# Substitutions in a minibinder against a TPM domain-containing protein

The binder covers a mostly helical surface, bordered by a strand and loops, where hydrophobic side chains lie among charged ones. The target is a TPM domain-containing protein from the Bacteroidota/Chlorobiota group, and the binder is a helical protein of 75 residues.

Target sequence: MPKNYIRKYLSDDNLDTIVKKIYEAESKTSGEIRLSIRTKRGYREKDLTPRELAVAEFFNLGMNETRDKTGVLFYILFDEHRYEIIADAGINSRISDEEWKTLTSHITEYFKKEKYLEGILFVIEKIGSKLTEEFPVKSGDINELPNEVSIS

Starting binder: SIEEAKKRFREKMESMNNGELIEYLREFYEAAKEGKELSAKELMKKAAKFAGVDDEDPEAVAAVFELLLKMIKRQ

Structure prediction before any mutation:
């Protein structure tokens, strides 16, 4: 995958670590975790909010197609210092407002210190643990969506 | 009125958590992806109702629908 602009924030080794972390987390659950990384938005996307962009990406990646509505997208616009976590209804119903606040507080702290890898791994670990607890993998759940990082 | 309609639509979306928003948008996304016969007129009326705008104001309705289409198709 071409990653020229993202290397300002994440090395190739960092991206490999992230892919492995997502794969490990998804092996224990029927849910799906995706990371979508952008340095900046496209010109024709200027009049959408970051949340609207993240929601559009959620549907474009097919994350709405999980059986129990357990897709979670971590969406990052690095140059804009914005991120969104879009969780489908099934998993979202299992995460309290306080848990969301704690999660986002930690992410913000990591990103303020430019610890981008650590923040991303933290999200994957916390969301992955919640998915494993609430939606554990069942025999025959082999054909879930691939766990890939999208860079655009 | 166009800008007010867009503002109301965004305010409505911001009032929803992500699960509620995804459930609301799922119907529109599935219709657009499958090319269902749900007419553009019916989709525009649903978008106007969601935003709380006057569905007899064609400019306000079109403005809300344009935002919805950008989110669904990213075009």
């Amino acid at each position: 995958m071409p990653k020229n602009y993202i290397r300002k924030y994440l090395s190739d080794d960092n991206l490999d670590t992230i892919v492995k972390k997502i794969y490990e987390a998804e092996s224990k659950t029927s849910g799906e975790i995706r990371l979508s990384i952008r340095t900046k938005r496209g010109y024709r996307e200027k009049d959408l909010t970051p949340r609207e962009l993240a929601v559009a990406e959620f549907f474009n990646l097919g994350m709405n197609e999980t059986r129990d509505k357990t897709g979670v997208l971590f969406y990052i616009l690095f140059d804009e210092h914005r991120y969104e976590i879009i969780a489908d209804a099934g998993i979202n119903s299992r995460i309290s407002d306080e848990e969301w606040k704690t999660l986002t507080s930690h992410i913000t702290e990591y990103f303020k210190k430019e610890k981008y890898l650590e923040g991303i791994l933290f999200v994957i670990e916390k969301i992955g643990s919640k998915l494993t607890e609430e939606f554990p993998v069942k025999s025959g759940d082999i054909n879930e969506l691939p766990n890939e990082v999208s860079i655009s | 009125s166009i800008e007010e309609a867009k503002k109301r639509f965004r305010e409505k979306m911001e009032s929803m958590n992500n699960g509620e928003l995804i459930e609301y948008l799922r119907e529109f996304y599935e219709a657009a992806k499958e090319g269902k016969e749900l007419s553009a007129k019916e989709l525009m009326k649903k978008a106007a109702k969601f935003a709380g705008v006057d569905d007899e104001d064609p400019e306000a309705v079109a403005a809300v629908f344009e935002l919805l289409l950008k989110m669904i198709k990213r075009q």

Initially, binder helix 1 lies against target Asp47, Thr49, Arg51 and Glu52. Helix 2 crosses target Phe58, Phe59 and Ile86 and reaches Lys69 and Asp88, while helix 4 meets target Asp47, Glu52 and Val55.

All structures and binding effects here are inferred by computation rather than observed. Each candidate carries binder substitutions and is compared with the parent sequence, the best design up to that point.

1. I22Y is likely, relative to the parent sequence, to be highly detrimental to binding. Ile22, in helix 2, rests against target Phe58, Phe59 and Ile86. With tyrosine, the binder cannot be placed reliably. A large ring with a polar tip may not fit this hydrophobic patch.

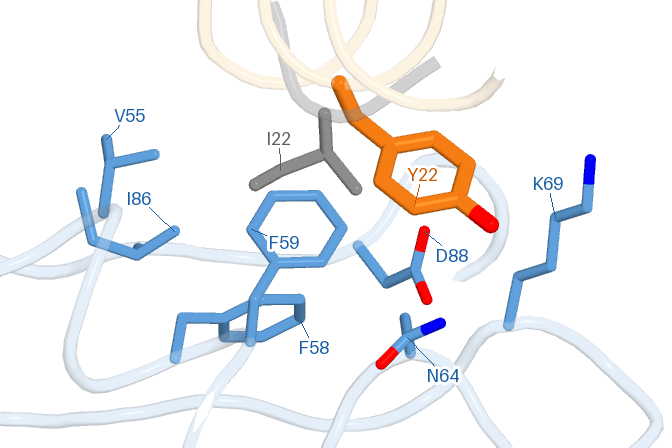
I22Y near target Phe58, Phe59 and Ile86, with the old side chain gray, the new one orange and target residues blue. These views use one predicted model apiece and draw its polar contacts as dashes; the text goes by what most predictions agree on, which may be fewer bonds.

2. N18F appears to impair predicted binding. Asn18, in helix 2, hydrogen bonds to target Arg51 and the backbone of Ile85. Phenylalanine lies against both, along with Val55, Glu84 and Ile86, but cannot form those bonds. Broader packing apparently does not make up for them.

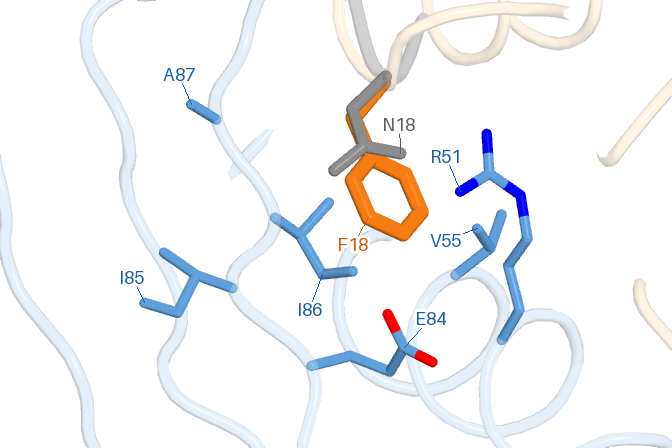
N18F near target Arg51, Val55, Ile85 and Ile86.

3. For N17V with I22L, the prediction is unfavorable. In the loop before helix 2, valine gives up Asn17's hydrogen bond to target Asn92. Leu22 keeps isoleucine's hydrophobic partners and also touches target Asp88. Either the missing bond or the altered shape could be responsible.

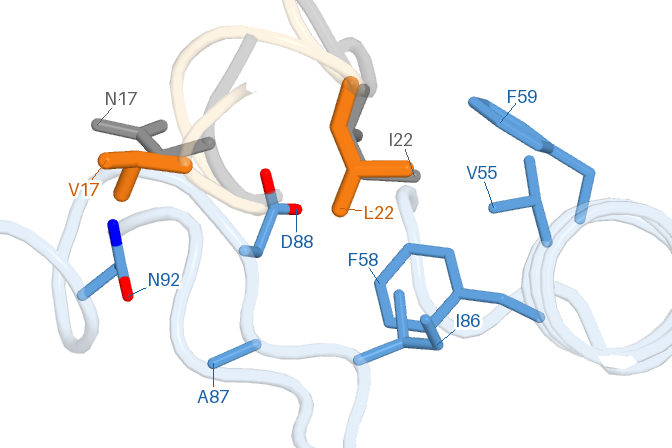
N17V and I22L near target Phe58, Phe59, Ile86 and Asn92.

4. R26F is likely to weaken predicted binding relative to the parent sequence. From helix 2, Arg26 forms a salt bridge with target Asp88 and a hydrogen bond to the Asn64 backbone, despite lying against the positive Lys69. Phenylalanine merely rests on Asn64, and binder Ile22 loses touch with target Phe59. The site seems to need arginine's polar head.

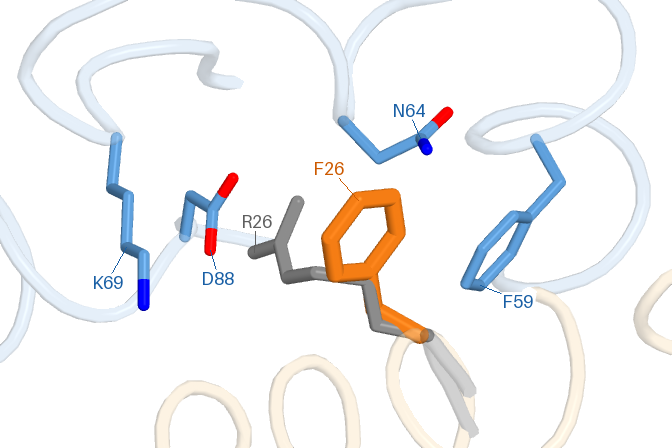
R26F near target Asn64, Lys69 and Asp88.

5. E23Q appears to reduce modelled affinity. Glu23, in helix 2, pairs with target Lys69 but also sits near the negative Asp88. Glutamine removes that repulsion and keeps contact with target Ala89, while trading the salt bridge for a hydrogen bond. The trade may be a poor one, though the contacts alone cannot establish this.

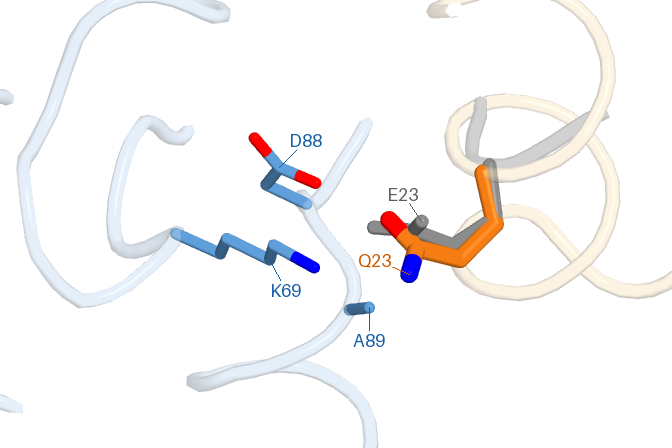
E23Q near target Lys69, Asp88 and Ala89.

6. For I22F with E23Q, the forecast is strongly unfavorable, and no dependable binding arrangement emerges. The drop exceeds that of E23Q alone, which implicates the phenylalanine. As with tyrosine, a ring may crowd the space Ile22 occupies beside target Phe58, Phe59 and Ile86.

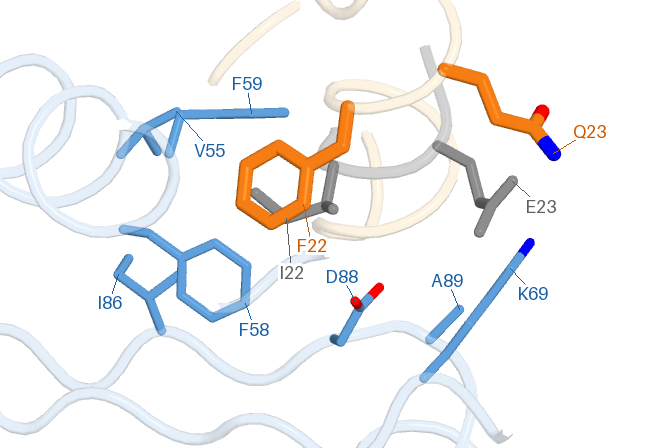
I22F and E23Q near target Phe58, Phe59, Lys69 and Ile86.

7. R10H is likely to benefit predicted binding relative to the parent sequence. In helix 1, histidine preserves Arg10's hydrogen bond to the target Asp47 backbone and its contact with Thr49. The salt bridge to target Glu52 becomes a hydrogen bond with close packing. Binder Glu14, Asn18 and Leu21 also gain contact with target Arg51, Ala87 and Val55, respectively, so the shorter side chain may allow a snugger fit. R10H joins the parent sequence.

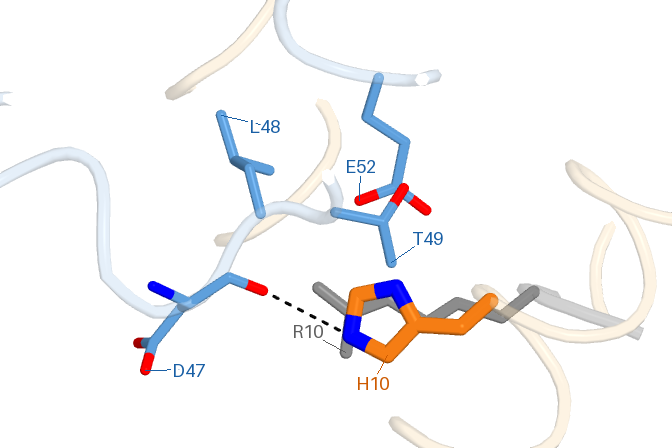
R10H near target Asp47, Thr49 and Glu52.

8. M71L appears to improve computed binding. In this parent, Met71 of helix 4 touches target Leu48, Glu52 and Val55, whereas leucine keeps only Glu52. Elsewhere, binder Tyr29 gains a hydrogen bond to target Glu65, and binder Ile72 reaches target Phe59. The recent Glu14 and Asn18 gains disappear, as does Asn17's hydrogen bond. The benefit may come from the binder settling differently. M71L is carried forward.

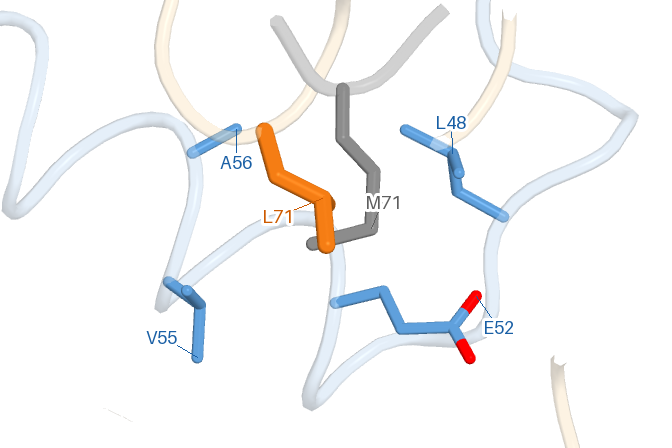
M71L near target Leu48, Glu52 and Val55.

9. For L67I, the predicted effect is unfavorable. Leu67, in helix 4, only grazes target Asp47 and Leu48, and isoleucine grazes just Leu48. Binder Asn18 also loses contact with target Ile86. These small changes explain little, though isoleucine's branching next to the backbone may suit the helix less well.

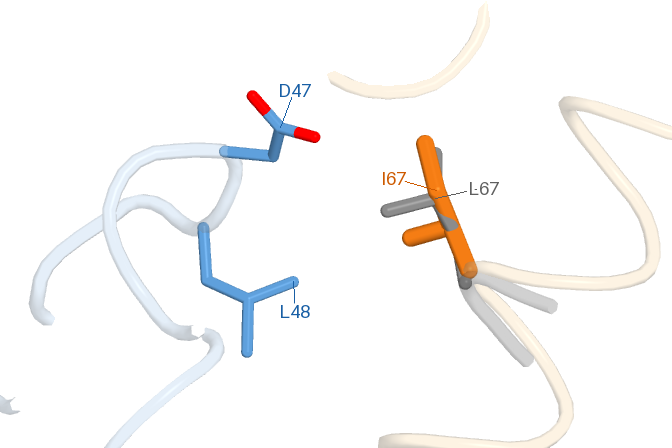
L67I near target Asp47 and Leu48.

10. N17D is likely to be neutral for predicted binding relative to the parent sequence. Asn17 now only brushes target Arg51 and Asn92, and aspartate does the same, so the added charge finds no firm partner. Binder Arg74 gains a salt bridge to target Glu65, while Asn18 loses its Ile86 contact. The parent keeps Asn17.

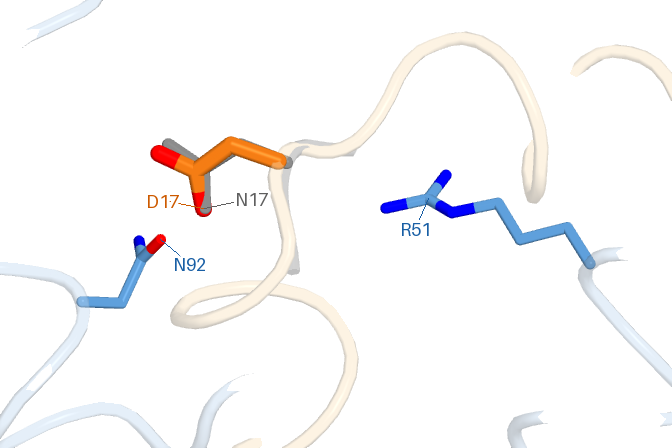
N17D near target Arg51 and Asn92.

11. E23K appears to leave modelled binding about the same. Lysine makes no lasting target contact, losing both the attraction to target Lys69 and the repulsion from Asp88. These may cancel, but the contacts do not explain why glutamine fares worse in the earlier parent. The salt bridge seems dispensable here, and the parent is unchanged.

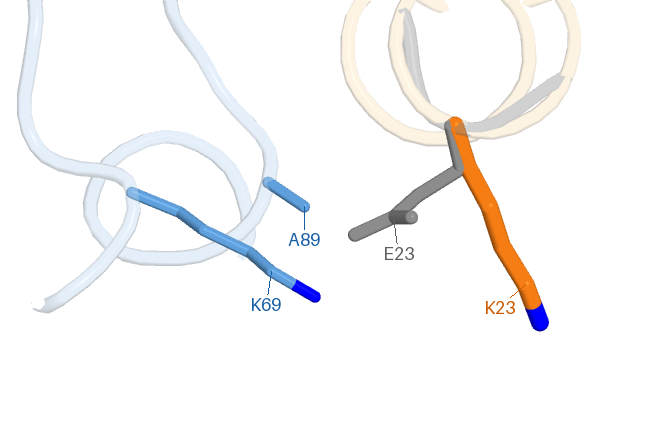
E23K near target Lys69 and Ala89.

12. For G19R with R26P, the prediction is strongly unfavorable. Gly19, in helix 2, lies lightly against target Ala87, Ala89 and Asn92. Arginine instead reaches target Asp97 and the Ile95 backbone. Pro26 loses all of Arg26's interactions, and binder Asn18 no longer bonds to target Ile85. Proline may distort the helix, or the bulk at 19 may displace it; this candidate cannot separate the two.

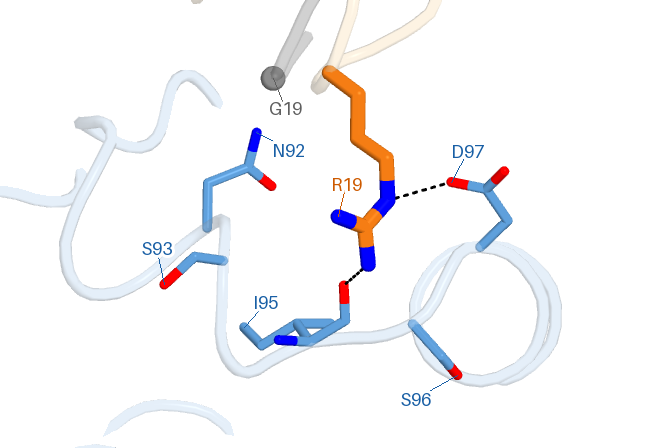
G19R near target Asn92, Ile95 and Asp97, with the parent binder superimposed on the candidate's pose.

13. L67S is likely to be neutral for predicted binding relative to the parent sequence, and is not retained. Serine gives up leucine's light contact with target Asp47 and Leu48. Binder Lys6 and Lys70 lose salt bridges to Asp47, while binder Glu14 gains a hydrogen bond to target Thr49. Position 67 apparently contributes little directly. Asn18's Ile86 contact is lost here too, so that loss is a poor explanation for L67I.

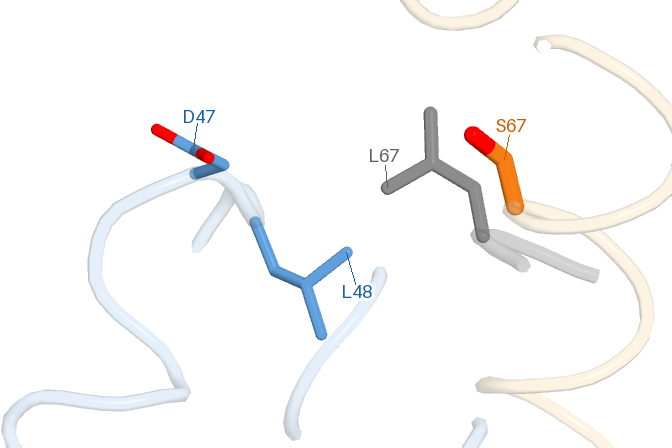
L67S near target Asp47 and Leu48.

14. E23D with K70M appears to strengthen predicted binding. The shorter Asp23 keeps the salt bridge to target Lys69 and remains near Asp88. In helix 4, Met70 gives up lysine's salt bridge to target Asp47 but still rests on Leu48, a natural partner for a nonpolar chain. Binder Arg74 gains bonds to target Glu65 and the Phe59 backbone. Neither substitution can be credited alone, and both enter the parent sequence.

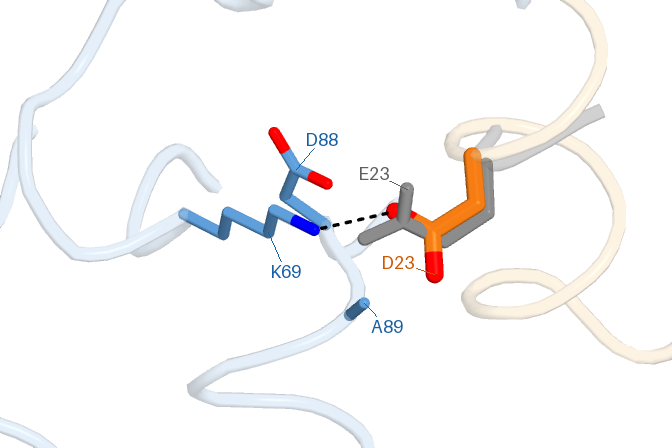
E23D near target Lys69, Asp88 and Ala89.

15. For M70Q, the computed effect is unfavorable. Glutamine stays against target Leu48 and adds a hydrogen bond to Asp47. However, binder Ile72 and Arg74 lose their hold on target Phe59, and binder Tyr29 loses its bond to target Glu65. The new polar contact may draw helix 4 away from a better position.

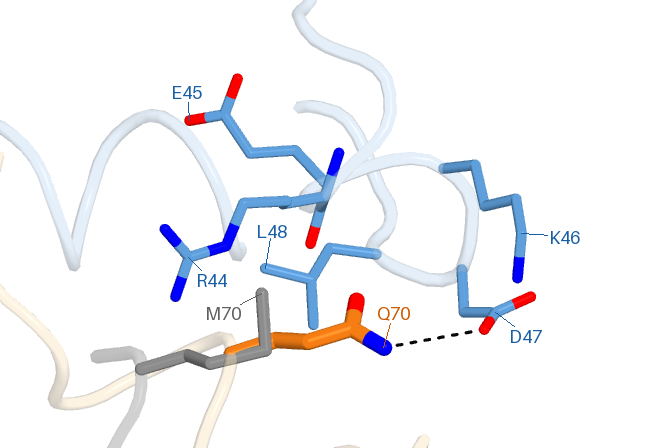
M70Q near target Asp47 and Leu48.

16. R74M is likely to be detrimental to predicted binding relative to the parent sequence. Arg74, in the binder's tail, bonds to target Glu65 and the Phe59 backbone. Methionine instead lies against target Glu45, Leu53 and Ala56. Binder Tyr29 and Gln75 also lose hydrogen bonds, to target Glu65 and Asn60 respectively. Arginine probably anchors this end of the interface.

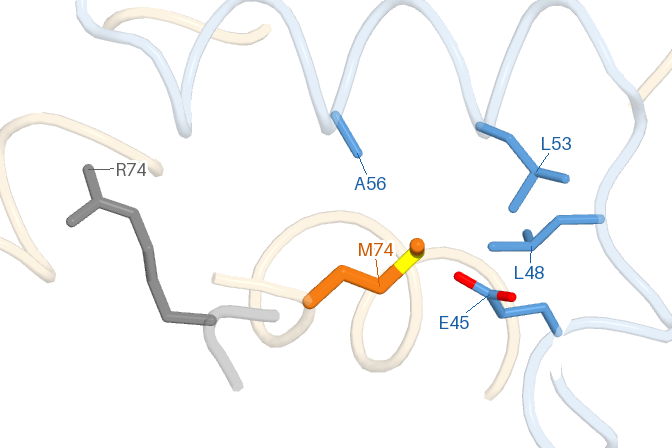
R74M near target Glu45, Leu53 and Ala56, with the parent binder superimposed on the candidate's pose.

The best design is candidate 14, which carries R10H, E23D, K70M and M71L. Its interface is modelled with confidence, and it is predicted to bind far better than the starting design.

Final binder: SIEEAKKRFHEKMESMNNGELIDYLREFYEAAKEGKELSAKELMKKAAKFAGVDDEDPEAVAAVFELLLMLIKRQ

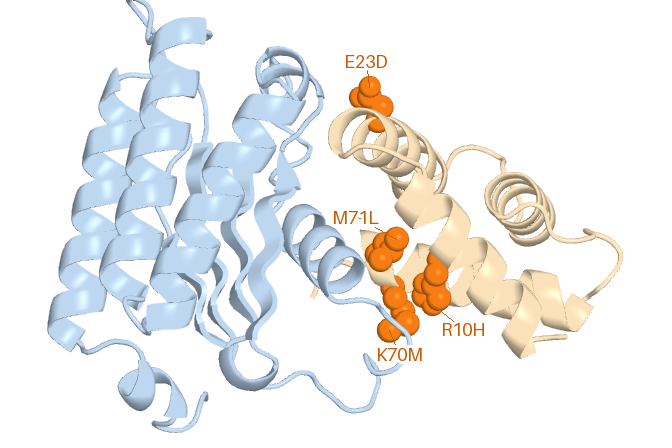
The final complex, with the target pale blue, the binder pale orange and side chains that differ from the start as orange spheres.

The predictions favor a binder that covers the target's hydrophobic patch with closely fitting side chains. Binder Ile22 suits the site beside target Phe58 and Ile86, while binder Leu25, Tyr29 and Ile72 cover target Phe59. Near target Leu48 and Glu52, the preferred design has nonpolar Met70 and Leu71.

Around this core, the models favor specific polar partners: His10 for target Glu52 and the Asp47 backbone, Asn18 for target Arg51 and the Ile85 backbone, Arg26 for target Asp88 and the Asn64 backbone, and Arg74 for target Glu65 and the Phe59 backbone. Asp23 pairs with target Lys69, though its separate contribution is unknown. Positions 17 and 67 tolerate some change.

The predictions argue against aromatic rings at binder positions 18, 22 and 26, glutamine at 23 or 70, isoleucine at 67, methionine at 74, and the pairing of Arg19 with Pro26. A new contact deserves little weight if it costs established ones elsewhere.